# Mutating a nanobody against an archaeal cupin domain protein

The surface this nanobody covered on its target, an archaeal cupin domain protein, combined hydrophobic side chains on strands with loops rich in glutamate and the end of the protein chain.

Target sequence: MRKMVVVDPEKIEWEAVKELPEGAWIKMLSIDEETGAFSALFKFDKGFHEPRHNHPSDHDIVIRTGKLVDAEGKEVKKGMFFFAPAGEEHGPFDAPDECVFYAYFNGPAF

Starting nanobody, 114 residues: QVQLVESGGGLVQAEGSLRLSCLVSGDPYSLDAMGWYRQAPGKQREFVARILNDDDIRYADSVRGRFTISKDNSKKTLYLQMGSLQPEDTAVYYCRLLLLRDYWGQGTQVTVSS

The predicted pose of the binder on its target:
């Protein structure tokens, strides 16, 4: 079970997301050590391409800066919400400029 | 990839002590959620202890005061110092690393005889 926290992301270093291609970064904000549910900030560098993928867990995303663009040119931009349930394929997505988004996963991302 | 290998289990008499080790190979994230779990025969796996970010430590009530979790980042090793062992502590003990991916070790048997 996660405990109540107040976290300042400015005091956290970005770390590379080892499961993704170079150019994806994470700041872990909170994690449930029993389930793996977590809240984090993610950053995609300018020009990052996220391959088509799924996750073993549901996830919610809210774009904070920049945007993600799908293969048809549809945009998920600042302030927009994206949800995908566990196992559902989504993407690919491109970040034409640096994109920062908040994500909640109800379990491990990989 | 990250792999977890437990060691240090064995047979020990009641009131004895044992130290378990979990060697972490690979390159774990700096925000670590590492812990120990155990499973006695015929029972569900249960939480024992965990450490988050080197300074947030939690114990199950049944082991508080008797067990100490610690970590040596330079050796990539998680420890569980078990003291005042009782027969009810008999179980397979598992190391877990839980971040973006859930990793478990294979377990090490601890048997406490009366």
């Amino acid at each position: 079970m996660r405990k109540m926290v107040v976290v300042d992301p400015e005091k956290i270093e970005w770390e590379a997301v080892k499961e993704l291609p170079e150019g994806a970064w994470i700041k872990m904000l909170s994690i449930d050590e029993e389930t793996g549910a977590f809240s984090a900030l993610f950053k995609f560098d300018k020009g990052f391409h996220e391959p088509r993928h799924n996750h073993p867990s549901d996830h919610d995303i809210v774009i904070r800066t920049g945007k993600l663009v799908d293969a048809e040119g549809k945009e998920v931009k600042k302030g927009m919400f994206f949800f995908a349930p566990a196992g559902e394929e989504h993407g690919p997505f491109d970040a034409p400029d640096e994109c920062v988004f908040y994500a909640y996963f109800n379990g491990p991302a990989f | 990839q990250v792999q977890l290998v437990e060691s240090g289990g064995g047979l020990v008499q009641a009131e004895g002590s044992l130290r378990l080790s979990c060697l972490v190979s690979g390159d774990p994230y700096s925000l670590d959620a590492m812990g120990w779990y155990r499973q006695a025969p015929g029972k569900q796996r249960e939480f024992v202890a965990r450490i988050l970010n080197d300074d947030d430590i939690r114990y199950a009530d049944s082991v508080r005061g008797r067990f100490t979790i610690s970590k040596d980042n330079s050796k990539k090793t998680l420890y569980l110092q078990m003291g005042s062992l009782q027969p009810e502590d008999t179980a397979v003990y598992y190391c877990r690393l839980l971040l973006l991916r859930d990793y478990w070790g294979q377990g090490t048997q601890v048997t406490v005889s009366s």

All structures and binding effects were computed rather than measured. Numbering is sequential along each chain, not an antibody scheme, and residues belong to the binder unless marked as the target's.

All three binding loops met the target at the start. CDR1 lay along target Glu15 to Glu19, CDR2 formed salt bridges with target Lys3, Glu33 and Glu34, and CDR3 reached from target Glu33 to Phe110. Each candidate was made from the running best, initially this starting design.

1. Asp27→Leu in CDR1 came with Leu98→Asn and Leu99→Ala in CDR3. Asp27 had formed a salt bridge with target Lys18, Leu98 had rested against target Glu33, Glu34 and Gly36, and Leu99 had only grazed the surface. With these mutations, the binder was predicted to grip the target worse, and they were dropped. No reliable pose emerged. Losing a charge pair or leucine packing may have been responsible.

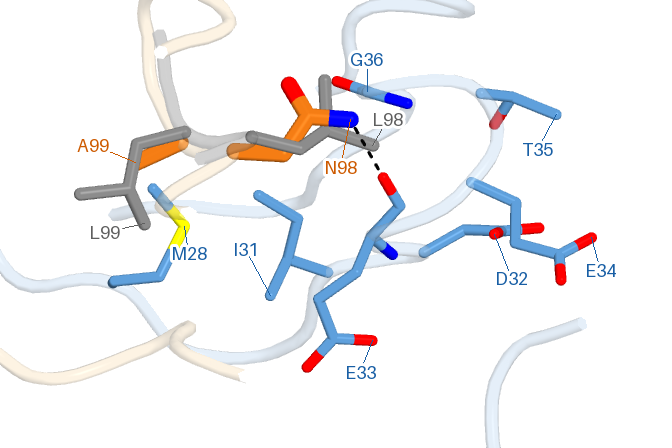
Leu98→Asn and Leu99→Ala near target Ile31, Glu33, Glu34 and Gly36, with old side chains gray, new ones orange and target residues blue. The close-ups each come from a single predicted structure, whose polar contacts are dashed; the description keeps to bonds found in a majority of the models.

2. Asp27→Tyr, Tyr29→His and Leu100→Tyr were combined. Asp27 had paired with target Lys18, while Tyr29 had contacted target Val17, Lys18 and Glu19. Leu100 in CDR3 had nestled among target Ile26, Phe38 and Phe110. Against the target, this form was predicted to perform worse than the running best and was set aside. It could not be placed confidently; tyrosine may have been too bulky for the leucine's hydrophobic site.

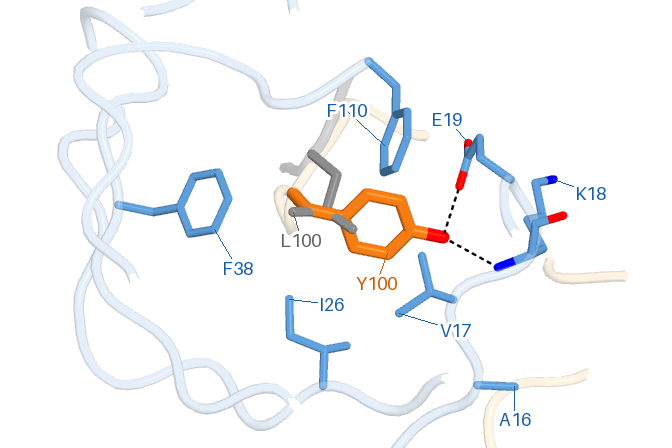
Leu100→Tyr with target Glu19, Ile26, Phe38 and Phe110.

3. Leu31→Ile, Leu99→Arg and Leu100→Phe replaced three leucines. Leu31 in CDR1 had leaned on target Met28, Leu99 had brushed target Ile31, Gly36 and Pro108, and Leu100 had occupied the hydrophobic site. Relative to the running best, the mutations made a poorer predicted binder and were discarded. Its pose was uncertain. A ring at position 100 may again have fitted badly, though the other mutations could also have mattered.

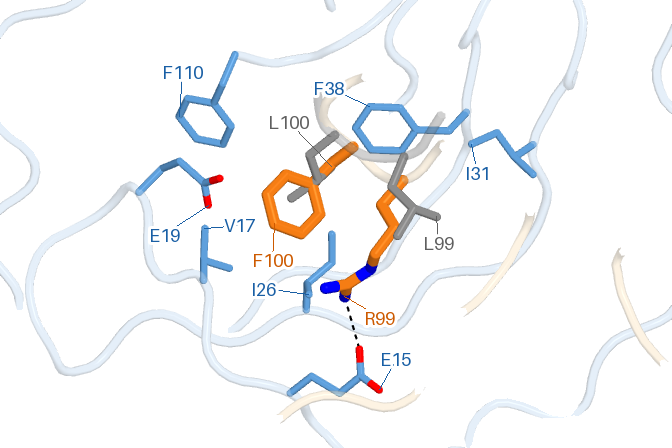
Leu100→Phe and Leu99→Arg with target Ile26, Ile31, Phe38 and Phe110.

4. Pro28→Gln and Tyr29→Trp in CDR1 joined Arg50→Lys in CDR2. Pro28 had lacked a stable contact, Tyr29 had hydrogen-bonded to the target's Glu19 and Lys18 backbone, and Arg50 had formed a salt bridge with target Glu33. The mutations weakened predicted binding, so the starting design stayed. No dependable pose was found, but tryptophan lacks tyrosine's hydroxyl and lysine has less reach than arginine, so polar contacts may have suffered.

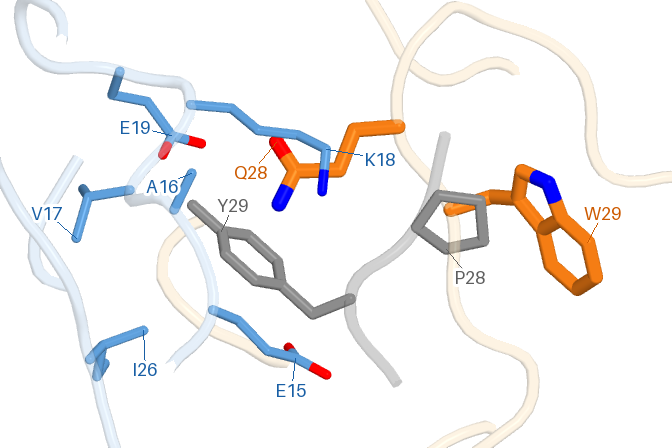
Tyr29→Trp and Pro28→Gln, laid onto the earlier pose, with target Val17, Lys18 and Glu19.

5. Ala33→Leu enlarged a CDR1 residue that had only skimmed target Glu33. With this mutation, the binder was predicted to grip the target far better, and it became the running best. Leu33 itself held no consistent contact, but Arg58 gained packing against target Lys3, and Leu98 against target Ile31. The benefit may have been indirect, with leucine supporting the neighbouring loops.

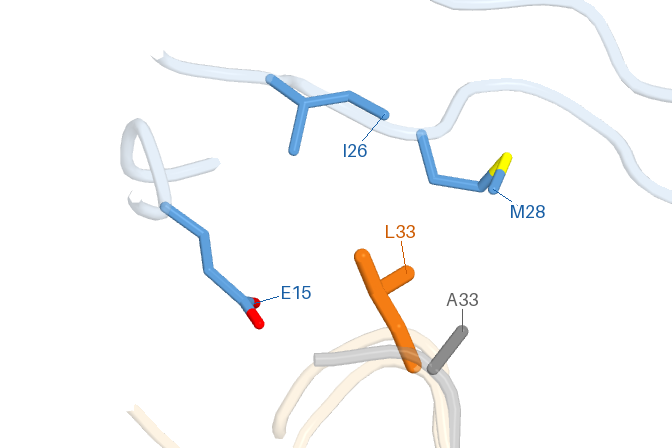
Ala33→Leu, with the old binder laid onto the new pose, near target Glu15, Ile26 and Met28.

6. Arg101→Leu removed a CDR3 charge that had lightly touched target Pro108 and Phe110. Against the target, this form was predicted to perform on a par with the running best and was not kept. Leu101 packed against target Pro56 and Pro108 and made a backbone hydrogen bond with target Phe110. Binder Asp32 gained contact with target Glu15, while Tyr29 lost target Val17, so gains and losses may have cancelled.

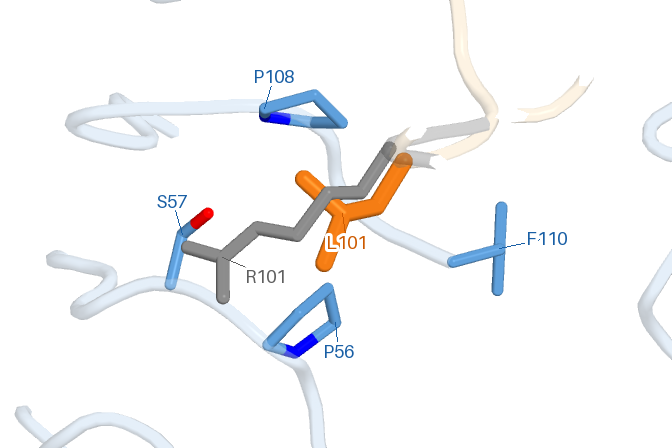
Arg101→Leu with target Pro56, Ser57, Pro108 and Phe110.

7. Pro28→Tyr, Asp32→Tyr and Leu99→Tyr added three rings. Pro28 had grazed target Lys18, binder Asp32 in CDR1 had no regular partner, and Leu99 had rested on target Met28. Relative to the running best, the mutations made an equivalent predicted binder and were not retained. Tyr32 packed against target Met28 and Ile31, while Tyr99 met target Met28 and hydrogen-bonded to target Glu15. Contacts lost by Tyr29, Ser30 and Arg58 possibly offset these additions.

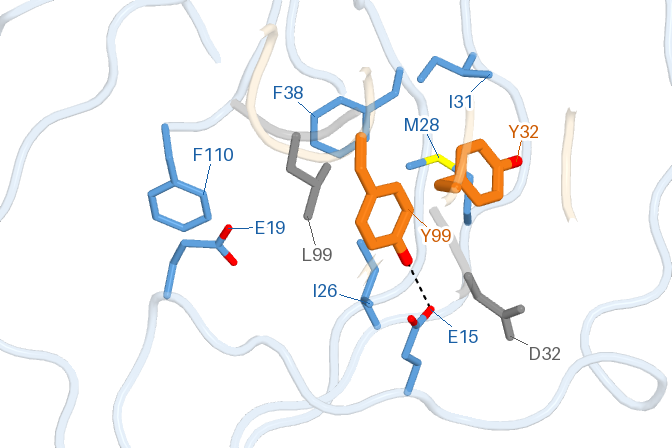
Leu99→Tyr and Asp32→Tyr with target Glu15, Met28 and Ile31.

8. Ser30→Asn altered a CDR1 residue that had hydrogen-bonded to target Glu15. The mutation left predicted binding essentially unchanged, and serine stayed. Asparagine kept the bond, suggesting that either small polar side chain could serve. Binder Asp32 and Arg58 gained packing against target Glu15 and Glu33 respectively, while Tyr29 lost target Val17.

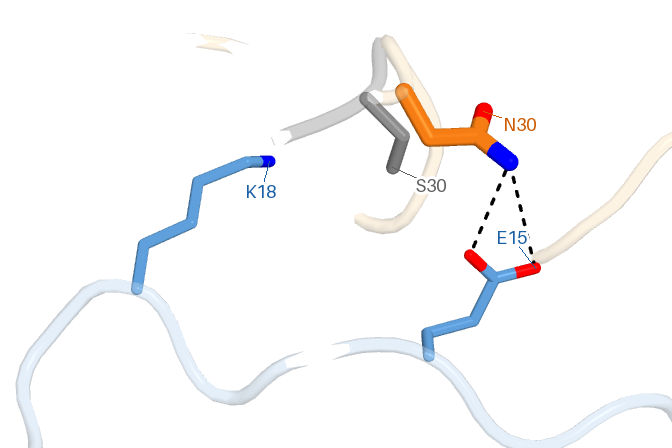
Ser30→Asn with target Glu15 and Lys18.

9. Pro28→Phe replaced the proline that had brushed target Lys18. With this mutation, the binder was predicted to grip the target about the same, and the running best stood. Phe28 touched that lysine just as faintly, and Tyr29 lost its packing against target Val17. The ring probably buried too little surface to help.

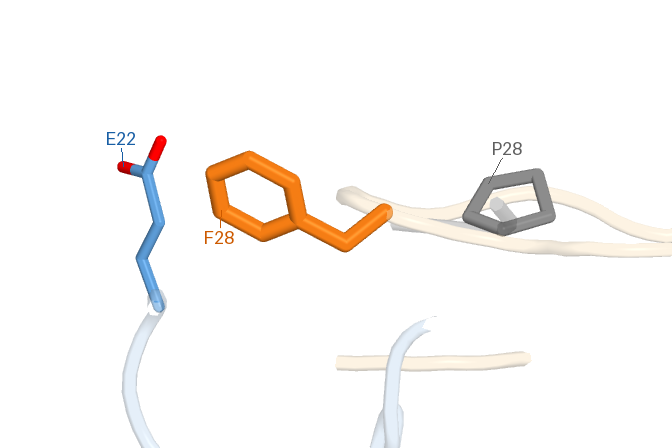
Pro28→Phe, with the old binder laid onto the new pose, and target Glu22.

10. Tyr29→Trp, Leu52→Pro and Leu99→Ile spanned all three loops. Tyr29 had lain against target Val17 and Lys18, and Leu99 against target Met28, while Leu52 in CDR2 had no lasting contact. Against the target, this form was predicted to perform far worse than the running best and was dropped. The pose shifted: Trp29 met target Glu15, Ile26 and Met28, Pro52 met target Glu33, and Ile99 met target Ile31. Despite other new contacts, those gained with Leu33 disappeared, suggesting a less favorable overall fit.

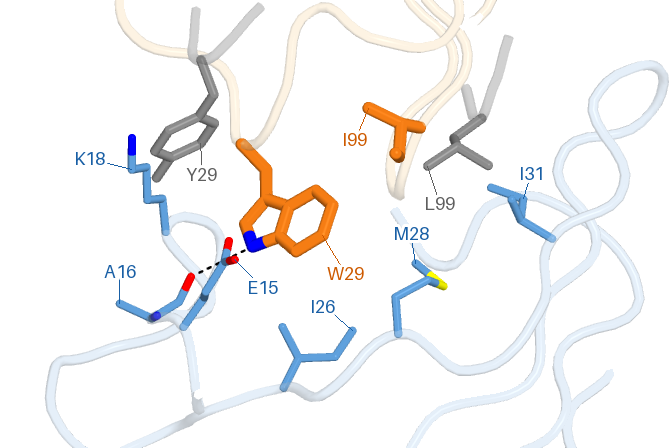
Tyr29→Trp and Leu99→Ile, with the old binder laid onto the new pose, near target Glu15, Lys18, Met28 and Ile31.

11. Leu33→Phe enlarged a residue with no persistent target contact. Relative to the running best, the mutation made a far poorer predicted binder, so leucine stayed. Phe33 did reach target Glu15 and Met28, so the contacts did not explain the loss. The rigid ring may have disturbed a loop arrangement that accommodated leucine.

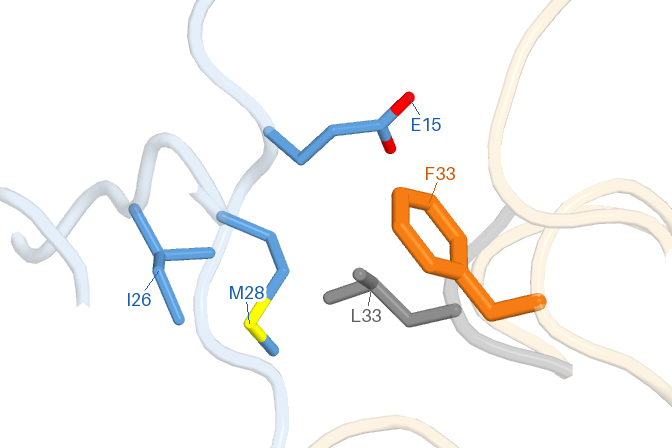
Leu33→Phe with target Glu15, Ile26 and Met28.

12. Ser30→Asn returned alongside Leu52→Met and, in CDR3, Leu97→Met. Ser30 had hydrogen-bonded to target Glu15, and neither leucine had a steady partner. The mutations weakened predicted binding and were discarded. Asn30 packed against target Glu15 and bonded to it through the binder's backbone, Met52 grazed target Ile31, and Met97 remained unengaged. Since Ser30→Asn alone had been neutral, the methionines or the combination probably caused the decline.

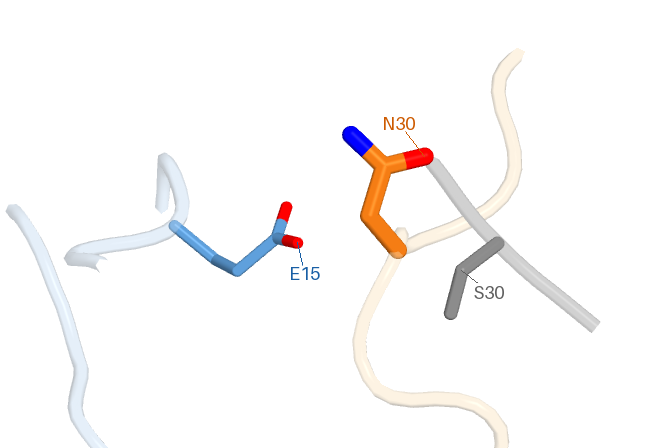
Ser30→Asn, with the old binder laid onto the new pose, beside target Glu15.

13. Pro28→Tyr and Leu99→Tyr returned alongside Asn53→Gly in CDR2. Pro28 had skimmed target Lys18, Leu99 had leaned on target Met28, and Asn53 had no stable contact. With these mutations, the binder was predicted to grip the target better, and all three entered the running best. The Tyr28 backbone hydrogen-bonded to target Lys18 and Tyr99 retained target Met28, while Gly53 found no partner and Tyr29, Arg58 and Leu98 each lost a packing contact. Both tyrosines had appeared in candidate 7, so adding glycine or keeping binder Asp32 may have made the difference.

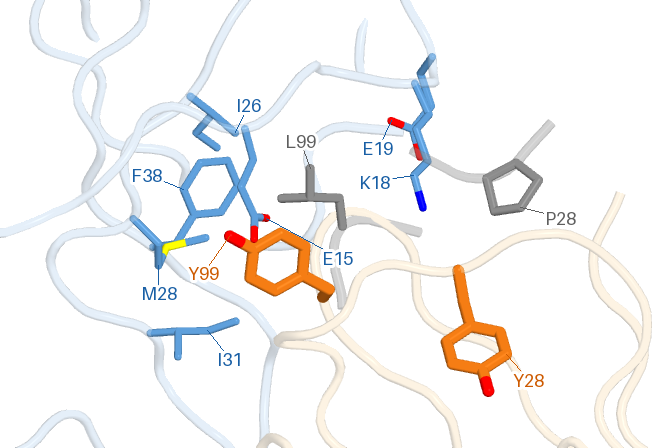
Leu99→Tyr and Pro28→Tyr with target Glu15, Lys18, Met28 and Ile31.

14. Leu33→Val, Leu98→Gly and Leu100→Ala shortened three side chains. Leu33 had by now settled against target Glu33, Leu98 against target Glu33 and Gly36, and Leu100 among target Ile26, Phe38 and Phe110. Against the target, this form was predicted to perform far worse than the running best and was set aside. It had no trustworthy pose, plausibly because so much nonpolar packing had been removed.

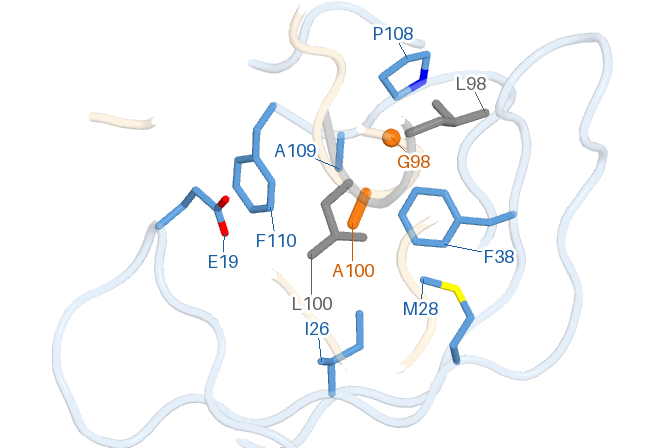
Leu100→Ala and Leu98→Gly with target Ile26, Phe38, Ala109 and Phe110.

15. Arg96→Tyr changed the CDR3 residue that had hydrogen-bonded to the backbone of target Glu33 and Glu34. Relative to the running best, the mutation made a far poorer predicted binder, so arginine stayed. The complex could not be modelled confidently. Arginine can donate several hydrogen bonds and complements an acidic loop, a role that tyrosine probably could not fill.

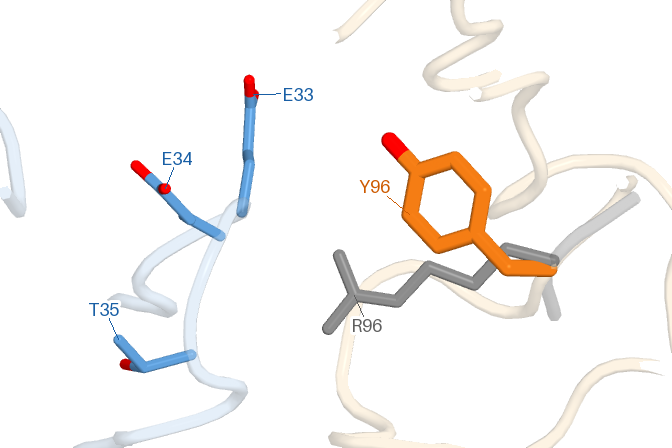
Arg96→Tyr, laid onto the earlier pose, with target Glu33, Glu34 and Thr35.

16. Ser30→Leu, Leu33→Tyr and Tyr99→Ser replaced residues that had contacted target Glu15, Glu33 and Met28 respectively. The mutations greatly weakened predicted binding and were dropped. No clear pose emerged. Possible causes included losing the serine hydroxyl, reducing the packing at position 99, and placing a ring at position 33, as in candidate 11.

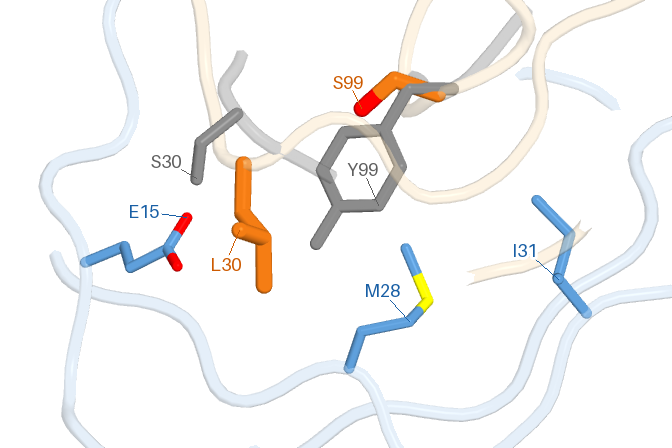
Tyr99→Ser and Ser30→Leu with target Glu15, Met28 and Ile31.

17. Tyr28→Ile, Tyr29→Ser and Leu33→Val all lay in CDR1. Both tyrosines had hydrogen-bonded to target Lys18, Tyr29 had also bonded to target Glu19, and Leu33 had rested on target Glu33. With these mutations, the binder was predicted to grip the target far worse, and none was kept. Ile28 had no regular contact and Ser29 merely brushed target Glu15, while Val33 still met target Glu33. Losing the hold on the target's Lys18 loop was a likely cause.

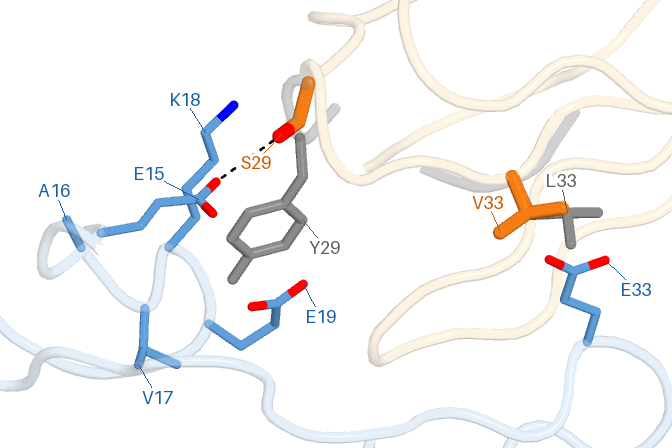
Tyr29→Ser and Leu33→Val with target Glu15, Lys18, Glu19 and Glu33.

18. Tyr28→Arg came with Leu52→Arg and Arg58→Lys in CDR2. The Tyr28 backbone had bonded to target Lys18, Leu52 had grazed target Glu33, and Arg58 had formed a salt bridge with that glutamate while lying near the like charge of target Lys3. Against the target, this form was predicted to perform better than the running best and replaced it. Lys58 kept both charge interactions, and the new arginines touched the target only lightly. Asp27 gained packing against target Lys18, and Leu33 and Leu98 against target Ile31, while Tyr29 lost packing against target Glu19. Added positive charge may have suited the acidic surface, though no mutation was tested alone.

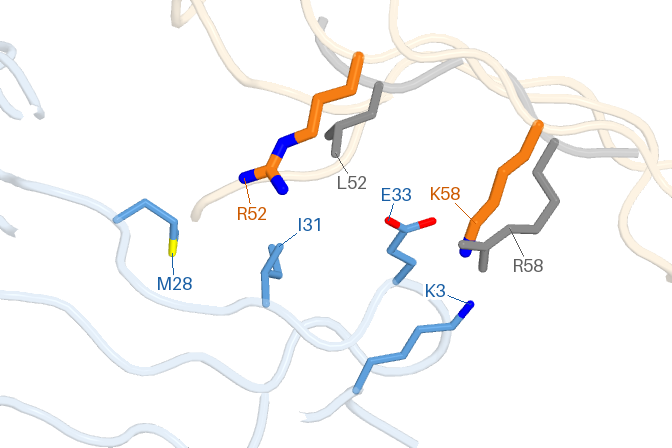
Arg58→Lys and Leu52→Arg with target Lys3, Met28, Ile31 and Glu33.

Candidate 18 was the overall best, with a confidently modelled interface and far better predicted binding than the start. It carried Pro28→Arg, Ala33→Leu, Leu52→Arg, Asn53→Gly, Arg58→Lys and Leu99→Tyr.

Final sequence: QVQLVESGGGLVQAEGSLRLSCLVSGDRYSLDLMGWYRQAPGKQREFVARIRGDDDIKYADSVRGRFTISKDNSKKTLYLQMGSLQPEDTAVYYCRLLYLRDYWGQGTQVTVSS

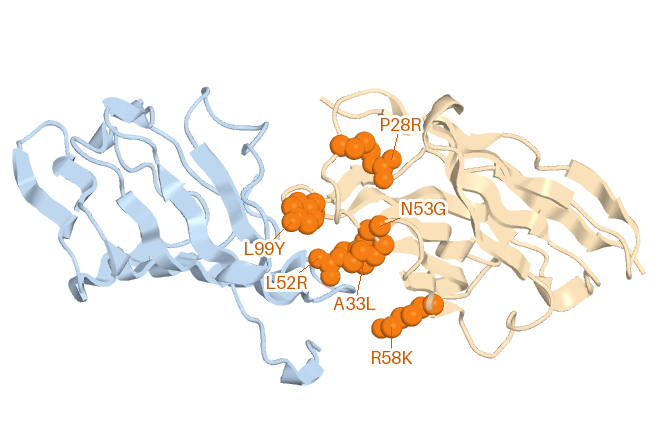
The whole final complex, with the target pale blue, the binder pale orange and side chains that differ from the start as orange spheres.

The predictions favored a hydrophobic centre: Leu100 among target Ile26, Phe38 and Phe110, Leu98 and Leu33 against target Ile31 and Glu33, and a sizeable residue such as Tyr99 on target Met28. Leu33 was the only improvement isolated by a single mutation. Around this centre they favored Arg96 bonding to the backbone of target Glu33 and Glu34, positive residues at 50 and 58 beside target Glu33, Tyr29 holding target Lys18 and Glu19, and a small polar residue at 30 for target Glu15. Binder positions 28 and 101 tolerated change.

The predictions most clearly disfavored phenylalanine at binder position 33 and tyrosine at 96. On the weaker evidence of combined mutations, they also argued against replacing Tyr29, shrinking Leu98 or Leu100, and putting an aromatic ring at position 100.